Q: How does a small protein grip a surface that combines a β-strand, whose backbone needs hydrogen-bond partners, with a helix that places greasy side chains next to an acidic one? That is the problem posed by this bacterial HicB-like antitoxin domain-containing protein.

The target sequence is: MAKKSMRYTATDGKMVLVLEVAEEGGFTVTAPFIPGLDTEAETLEEAFAMAKDCAAALKSARAQMARRRKRISRSDTR

The starting minibinder is: SLRERVREFMADPGREELVIRMRVRGNTIILRLERRPDRFVLSSQLIGEDHDYLLTQEIDLEATSEEIEAFAQWHLKIQRDLIAAVERRRRQQ

A model of the two together, with the target as the first chain:
């Protein structure tokens, strides 16, 4: 028989997550509106906490890379 | 009981939804089982004074009453754990 639906959509009103039950237990967590977010959690509460932290880290890393690109470009033209 | 409510719903193919409302520690949990043409949709919503969480799951129409009851019990466990987490945060503030 085909294995079905161990996939959940969850929201806290601010963030939408897709949770899939992992074979080892817990959830794999992705966010359809936040590209690159991919994490794991044991509980729904942890999923939102980890996703929030991951989203913040992604935003910070992308901003830092943009600043470094700008700085390097200016150095080259000197 | 949840078991009996799910069995009654599953035994009546013309019934489109089952809704169970519960009060738990000052929160409301709404468990909803919907019959759609191509699937069941099981959802649980946790509503409190400053929070509103919704968990939704699509289930194949082949699922048995026992499987759906197990999914529903899992939803309730998740929502009760979430209540505990929210209470922990309030105590830390």
């Amino acid at each position: 028989m085909a294995k079905k639906s161990m996939r959940y959509t969850a929201t806290d009103g601010k963030m939408v997550l897709v949770l899939e039950v992992a074979e080892e237990g817990g959830f794999t967590v992705t966010a359809p509106f936040i590209p690159g977010l991919d994490t794991e959690a044991e509980t729904l509460e942890e999923a939102f906490a980890m996703a929030k932290d991951c989203a913040a880290a992604l935003k910070s890393a992308r901003a830092q890379m943009a600043r470094r690109r700008k700085r390097i470009s200016r150095s080259d033209t000197r | 009981s949840l078991r009996e409510r799910v069995r009654e719903f599953m035994a009546d193919p013309g019934r489109e939804e089952l809704v169970i409302r519960m009060r738990v520690r000052g929160n409301t949990i709404i468990l909803r089982l919907e019959r759609r043409p191509d699937r069941f949709v099981l959802s649980s919503q946790l509503i409190g004074e400053d929070h509103d969480y919704l968990l939704t799951q699509e289930i194949d129409l082949e699922a048995t009453s026992e499987e759906i009851e197990a999914f529903a019990q899992w939803h309730l466990k998740i929502q009760r754990d979430l209540i505990a987490a929210v209470e922990r945060r309030r105590r830390q503030q």

A: The binder's fourth strand pairs with the target's backbone at Thr9 and Thr11, while its second helix lies against the target's Leu44 and Glu45. However plausible they seem, the structures and binding effects here are all computed, not measured.

Q: The binder's Tyr53, on the pairing strand, rests against the target's Asp12 and Phe48. What does Tyr53Phe do?

A: Predicted affinity decreases, and the variant has no reliable placement on the target. Phenylalanine keeps the ring but lacks the hydroxyl, which may suit the polar surroundings of Asp12, although no specific hydrogen bond is evident.

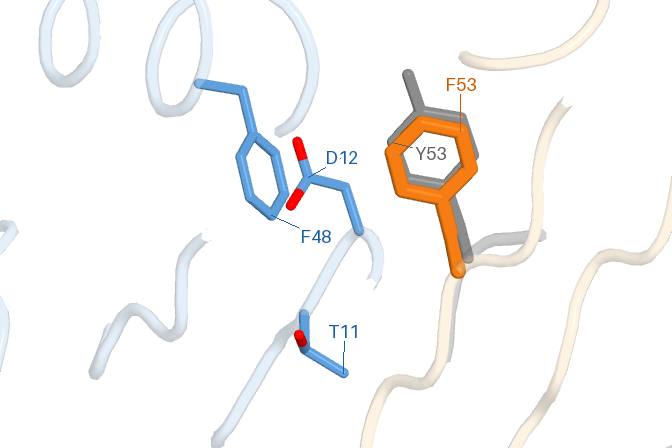
Tyr53Phe near the target's Thr11, Asp12 and Phe48, with the old side chain gray, the new one orange and target residues blue. Throughout, dashed lines are the polar contacts of just the one model drawn; only those that persist from model to model count as bonds in the text.

Q: On the binder's second helix, Ala85 touches the target's Glu45. How does Ala85Arg fare?

A: It is predicted to bind worse, with no clear binding arrangement. A positive charge could complement glutamate, but there may be too little room here for a long side chain.

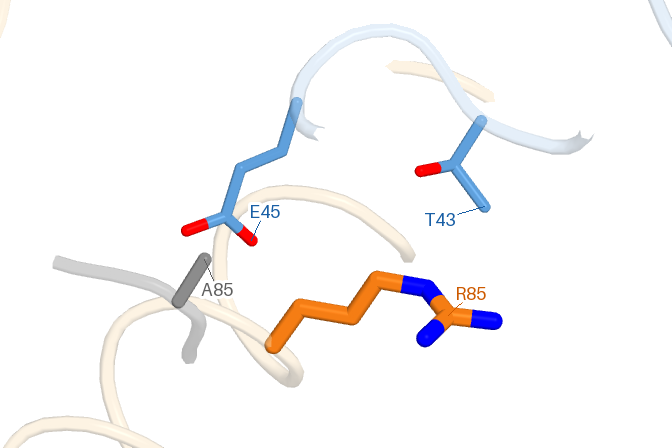
Ala85Arg beside the target's Thr43 and Glu45.

Q: The binder's Arg89, a turn further along, forms a salt bridge with the target's Glu45, while its loop residue Glu62 makes no lasting contact. What about Glu62Arg with Arg89Tyr?

A: The pair is predicted to be harmful, and the complex becomes uncertain. Losing the salt bridge is the likelier cause, though the swaps are not separated.

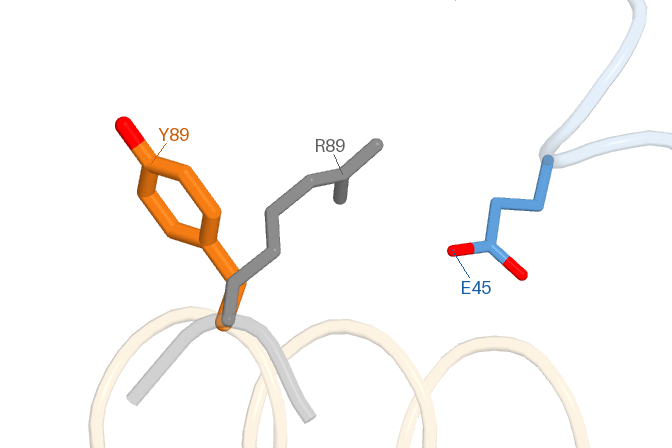
Arg89Tyr beside the target's Glu45.

Q: And Arg89Glu alone, reversing the charge that faces the target's Glu45?

A: Predicted affinity is probably lower. No dependable pose emerges, but exchanging an attraction for two neighboring negative charges would be expected to cost something.

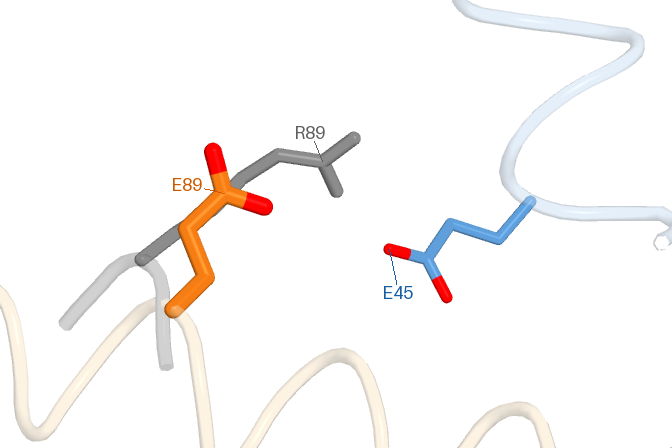
Arg89Glu beside the target's Glu45.

Q: The binder's Leu55 packs from the strand against the target's Tyr8, Ala10 and Leu44. What if Leu55Tyr is combined with Ala85Tyr, at the position touching Glu45?

A: This variant is predicted to bind worse, and its position on the target is unresolved. Either large ring could crowd the interface. Crowding at 85 would also fit the arginine result.

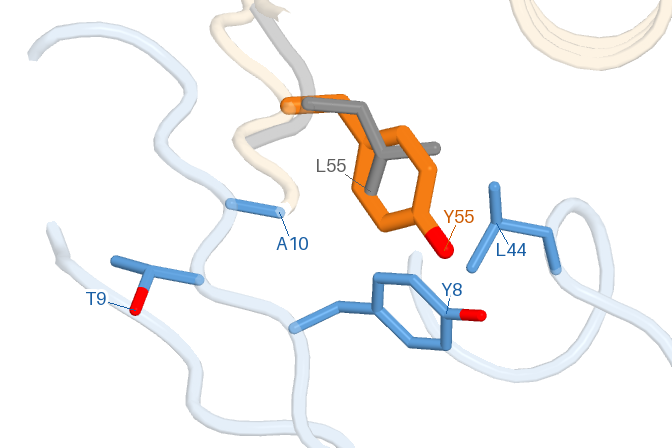
Leu55Tyr among the target's Tyr8, Thr9, Ala10 and Leu44.

Q: The binder's Gln57, on the strand, leans on the target's Tyr8, which its helix residue His75 only grazes. What follows from Gln57Glu with His75Ser?

A: Predicted affinity falls, leaving no trustworthy contacts to inspect. A neutral amide becomes a charge and a ring becomes a small polar group, so either swap might make a poorer neighbor for Tyr8.

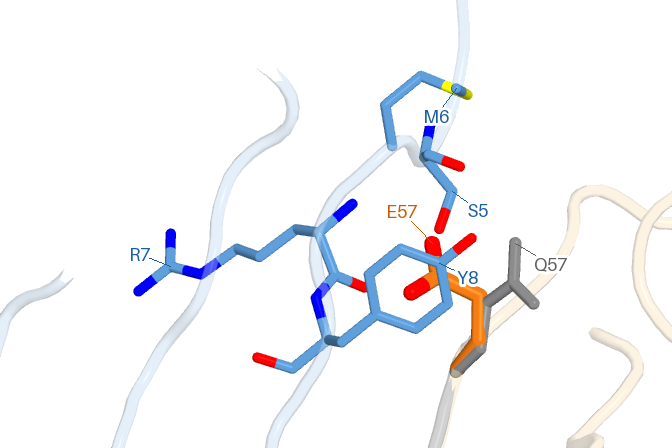
Gln57Glu near the target's Ser5, Met6, Arg7 and Tyr8, with the variant laid onto the earlier design's pose.

Q: The binder's Thr56 pairs backbone to backbone with the target's Thr9, and its helix residue Phe71 packs against the target's Met6. What do Thr56Ile and Phe71Tyr do together?

A: Predicted affinity increases, making this the best design so far, and both swaps carry forward. Ile56 keeps the backbone hydrogen bond, Tyr71 only brushes the target's Ser5 and Met6, and the binder's Leu82 now reaches the target's Leu44. Isoleucine is β-branched like threonine, so it may support the strand while adding nonpolar surface. Neither swap can be credited alone.

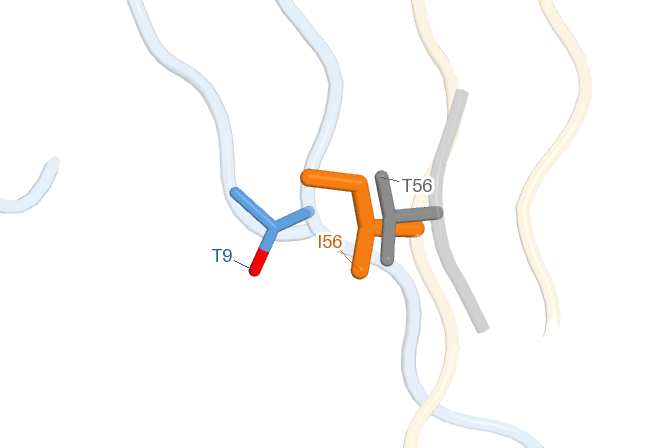
Thr56Ile opposite the target's Thr9.

Q: In this design, the binder's Leu54 pairs with the backbone of the target's Thr11 and packs against that residue. Its loop residue Asp60 just skims the target's Ser5. What about Leu54Phe with Asp60Ser?

A: Predicted affinity is far lower, and no convincing complex forms. A rigid ring might fit poorly beside Thr11, or losing the aspartate might alter the loop or its attraction to nearby basic target residues.

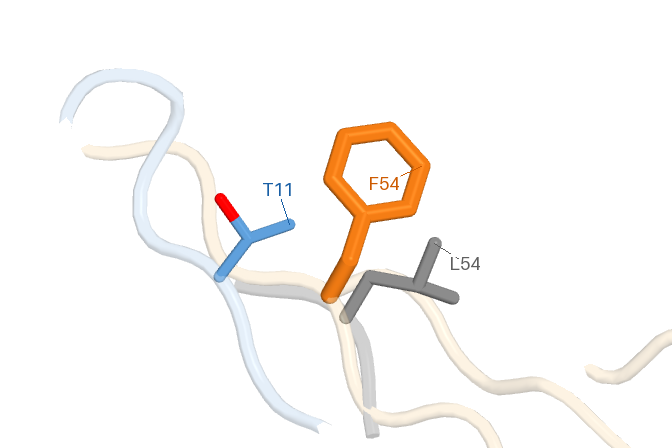
Leu54Phe opposite the target's Thr11.

Q: The binder's Tyr53 still lies against the target's Asp12 and Phe48. How does Tyr53Phe behave in this background?

A: Again it is predicted to be harmful, and the pose is unreliable. The same result in both backgrounds strengthens the inference that the hydroxyl matters.

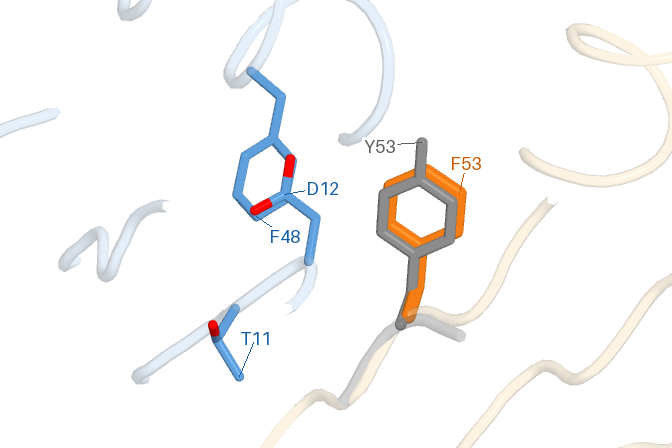
Tyr53Phe near the target's Thr11, Asp12 and Phe48.

Q: The binder's Gln57 now hydrogen-bonds to the backbone of the target's Ser5, besides packing on Tyr8. What does Gln57Tyr do?

A: It is predicted to bind far worse, with no settled placement. Glutamine's slim, neutral amide can both donate and accept hydrogen bonds. Tyrosine is bulkier and the earlier glutamate is charged, so plausibly neither can take its place.

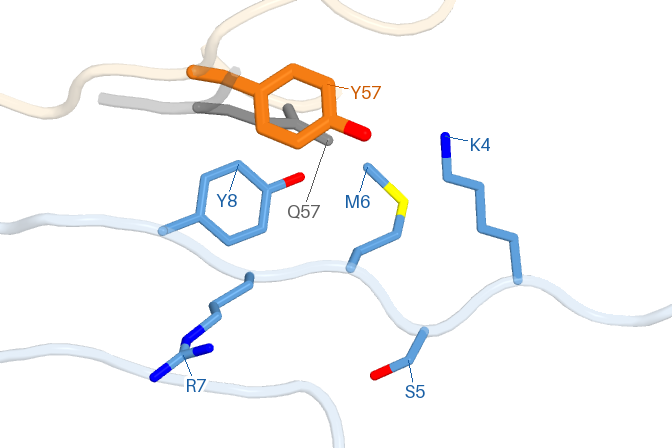
Gln57Tyr near the target's Lys4, Ser5, Met6, Arg7 and Tyr8.

Q: The binder's Ile78, on the second helix, packs against the target's Phe27 and Leu44. What if Ile78Val accompanies Leu54Lys, opposite the target's Thr11?

A: Predicted affinity decreases, and the docking is uncertain. Valine may leave a gap in the hydrophobic contact, while lysine may cover Thr11 less well than leucine. Both swaps at 54 have companions, so that position's own role stays unclear.

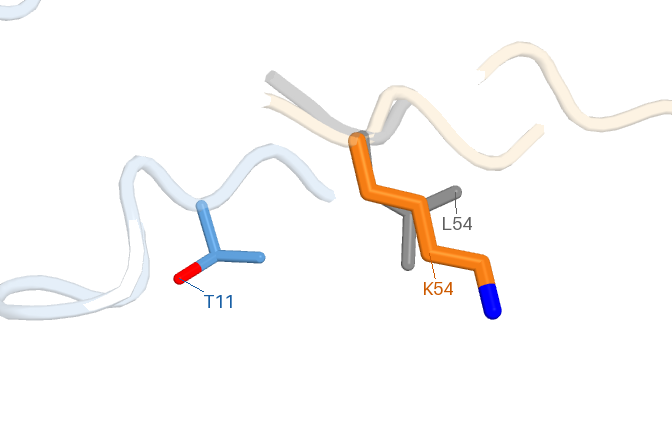
Leu54Lys opposite the target's Thr11.

Q: What about Arg89Leu, at the binder's salt bridge to the target's Glu45?

A: That swap is predicted to be harmful, and it yields no well-defined complex. Aromatic, acidic and aliphatic replacements all remove the positive charge, which suggests that the charge pairing is what counts.

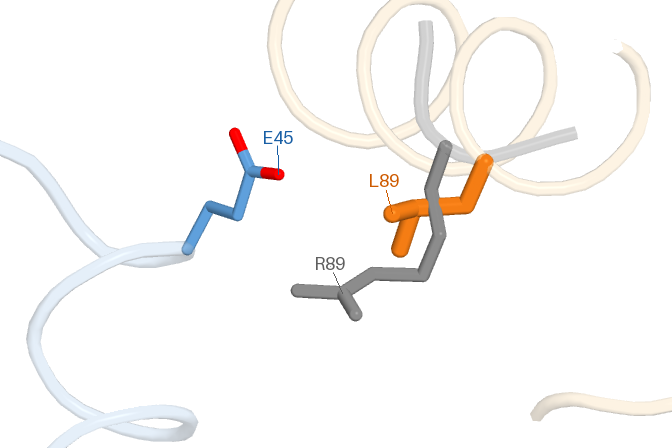
Arg89Leu beside the target's Glu45.

Q: The binder's Leu82, on the same helix, packs against the target's Leu44 and Glu45. What does Leu82Ala do?

A: Predicted affinity is far higher, and the swap carries forward into the new best design so far. Ala82 still touches Leu44 but no longer Glu45. Meanwhile the binder's Tyr53 gains contact with both, and its Ile78 reaches the target's Tyr8. The leucine may have been propping the surfaces apart, so that trimming it lets its neighbors settle closer.

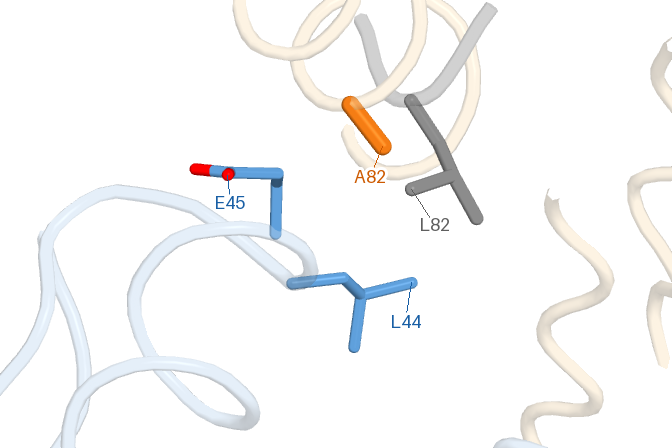
Leu82Ala beside the target's Leu44 and Glu45.

Q: The binder's Glu16 sits in a loop with no persistent target contact. What is the effect of Glu16Arg?

A: Predicted affinity is about the same, and the swap is not kept. Arginine finds no steady partner either, so the charge is probably too remote to matter.

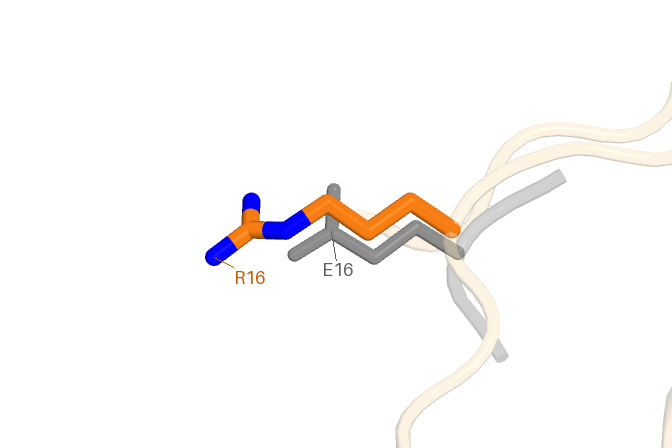
Glu16Arg, with no target residue close enough to draw.

Q: And Glu66Asp, at a position on the binder's second helix that makes no regular contact with the target?

A: It is predicted to be harmless but brings no gain, so Glu66 stays. Aspartate keeps the charge and likewise stays clear of the interface.

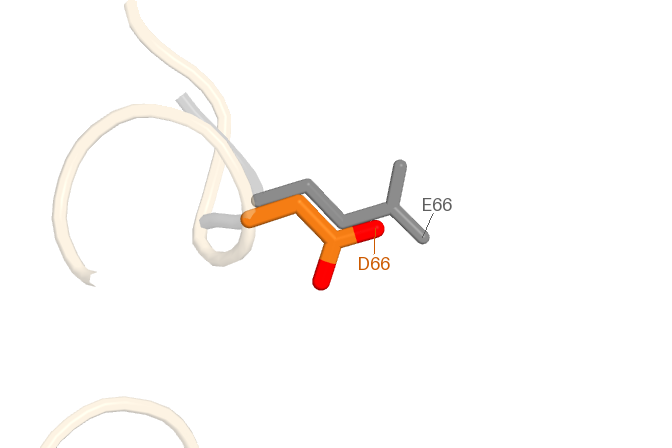
Glu66Asp, with no target residue close enough to draw.

Q: What about Glu8Gly, in the binder's first helix, together with Glu16Arg, when neither glutamate steadily touches the target?

A: Predicted affinity is essentially unchanged, and neither swap is kept. Both new residues stay off the target. The binder's Tyr71 picks up a contact with the target's Met1, with no evident benefit.

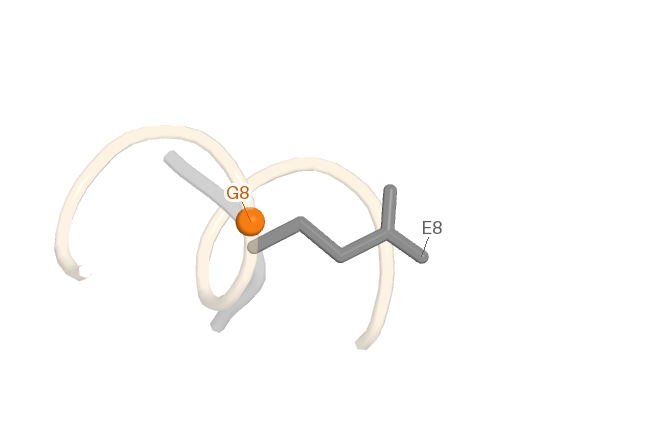
Glu8Gly, with no target residue close enough to draw.

Q: Which design is best overall?

A: The one carrying Thr56Ile, Phe71Tyr and Leu82Ala. It is predicted to bind far better than the starting design, with a confidently modelled interface.

Its sequence is: SLRERVREFMADPGREELVIRMRVRGNTIILRLERRPDRFVLSSQLIGEDHDYLLIQEIDLEATSEEIEAYAQWHLKIQRDAIAAVERRRRQQ

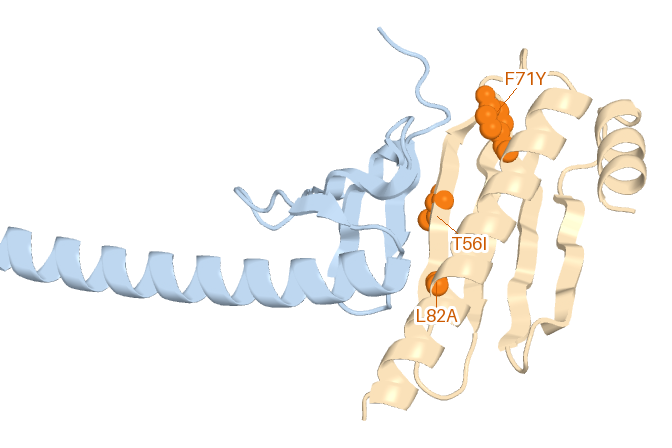
The whole final complex, with the target pale blue, the binder pale orange and side chains that differ from the start as orange spheres.

Q: What does this target want from a binder?

A: The predictions favor a strand that pairs with the target's Thr9 and Thr11 through binder positions 56 and 54, here isoleucine and leucine. Along it, they favor tyrosine at 53, against the target's Asp12, Leu44, Glu45 and Phe48, and a slim, neutral glutamine at 57, beside its Tyr8.

The binder's Leu55, Trp74, His75 and Ile78 also surround Tyr8. Trp74 hydrogen-bonds to it and touches the target's Met6 and Val21, while Ile78 reaches its Phe27 and Leu44. These nonpolar and aromatic side chains look worth keeping, though none is swapped on its own.

Facing the target's helix, the predictions favor small residues at binder positions 82 and 85, with Val86 resting on Glu45 and a positively charged Arg89 pairing with it. They argue against bulk at 57, 82 or 85, removing the hydroxyl at 53, and giving up the charge at 89, and they show little to gain from the surface swaps far from the interface.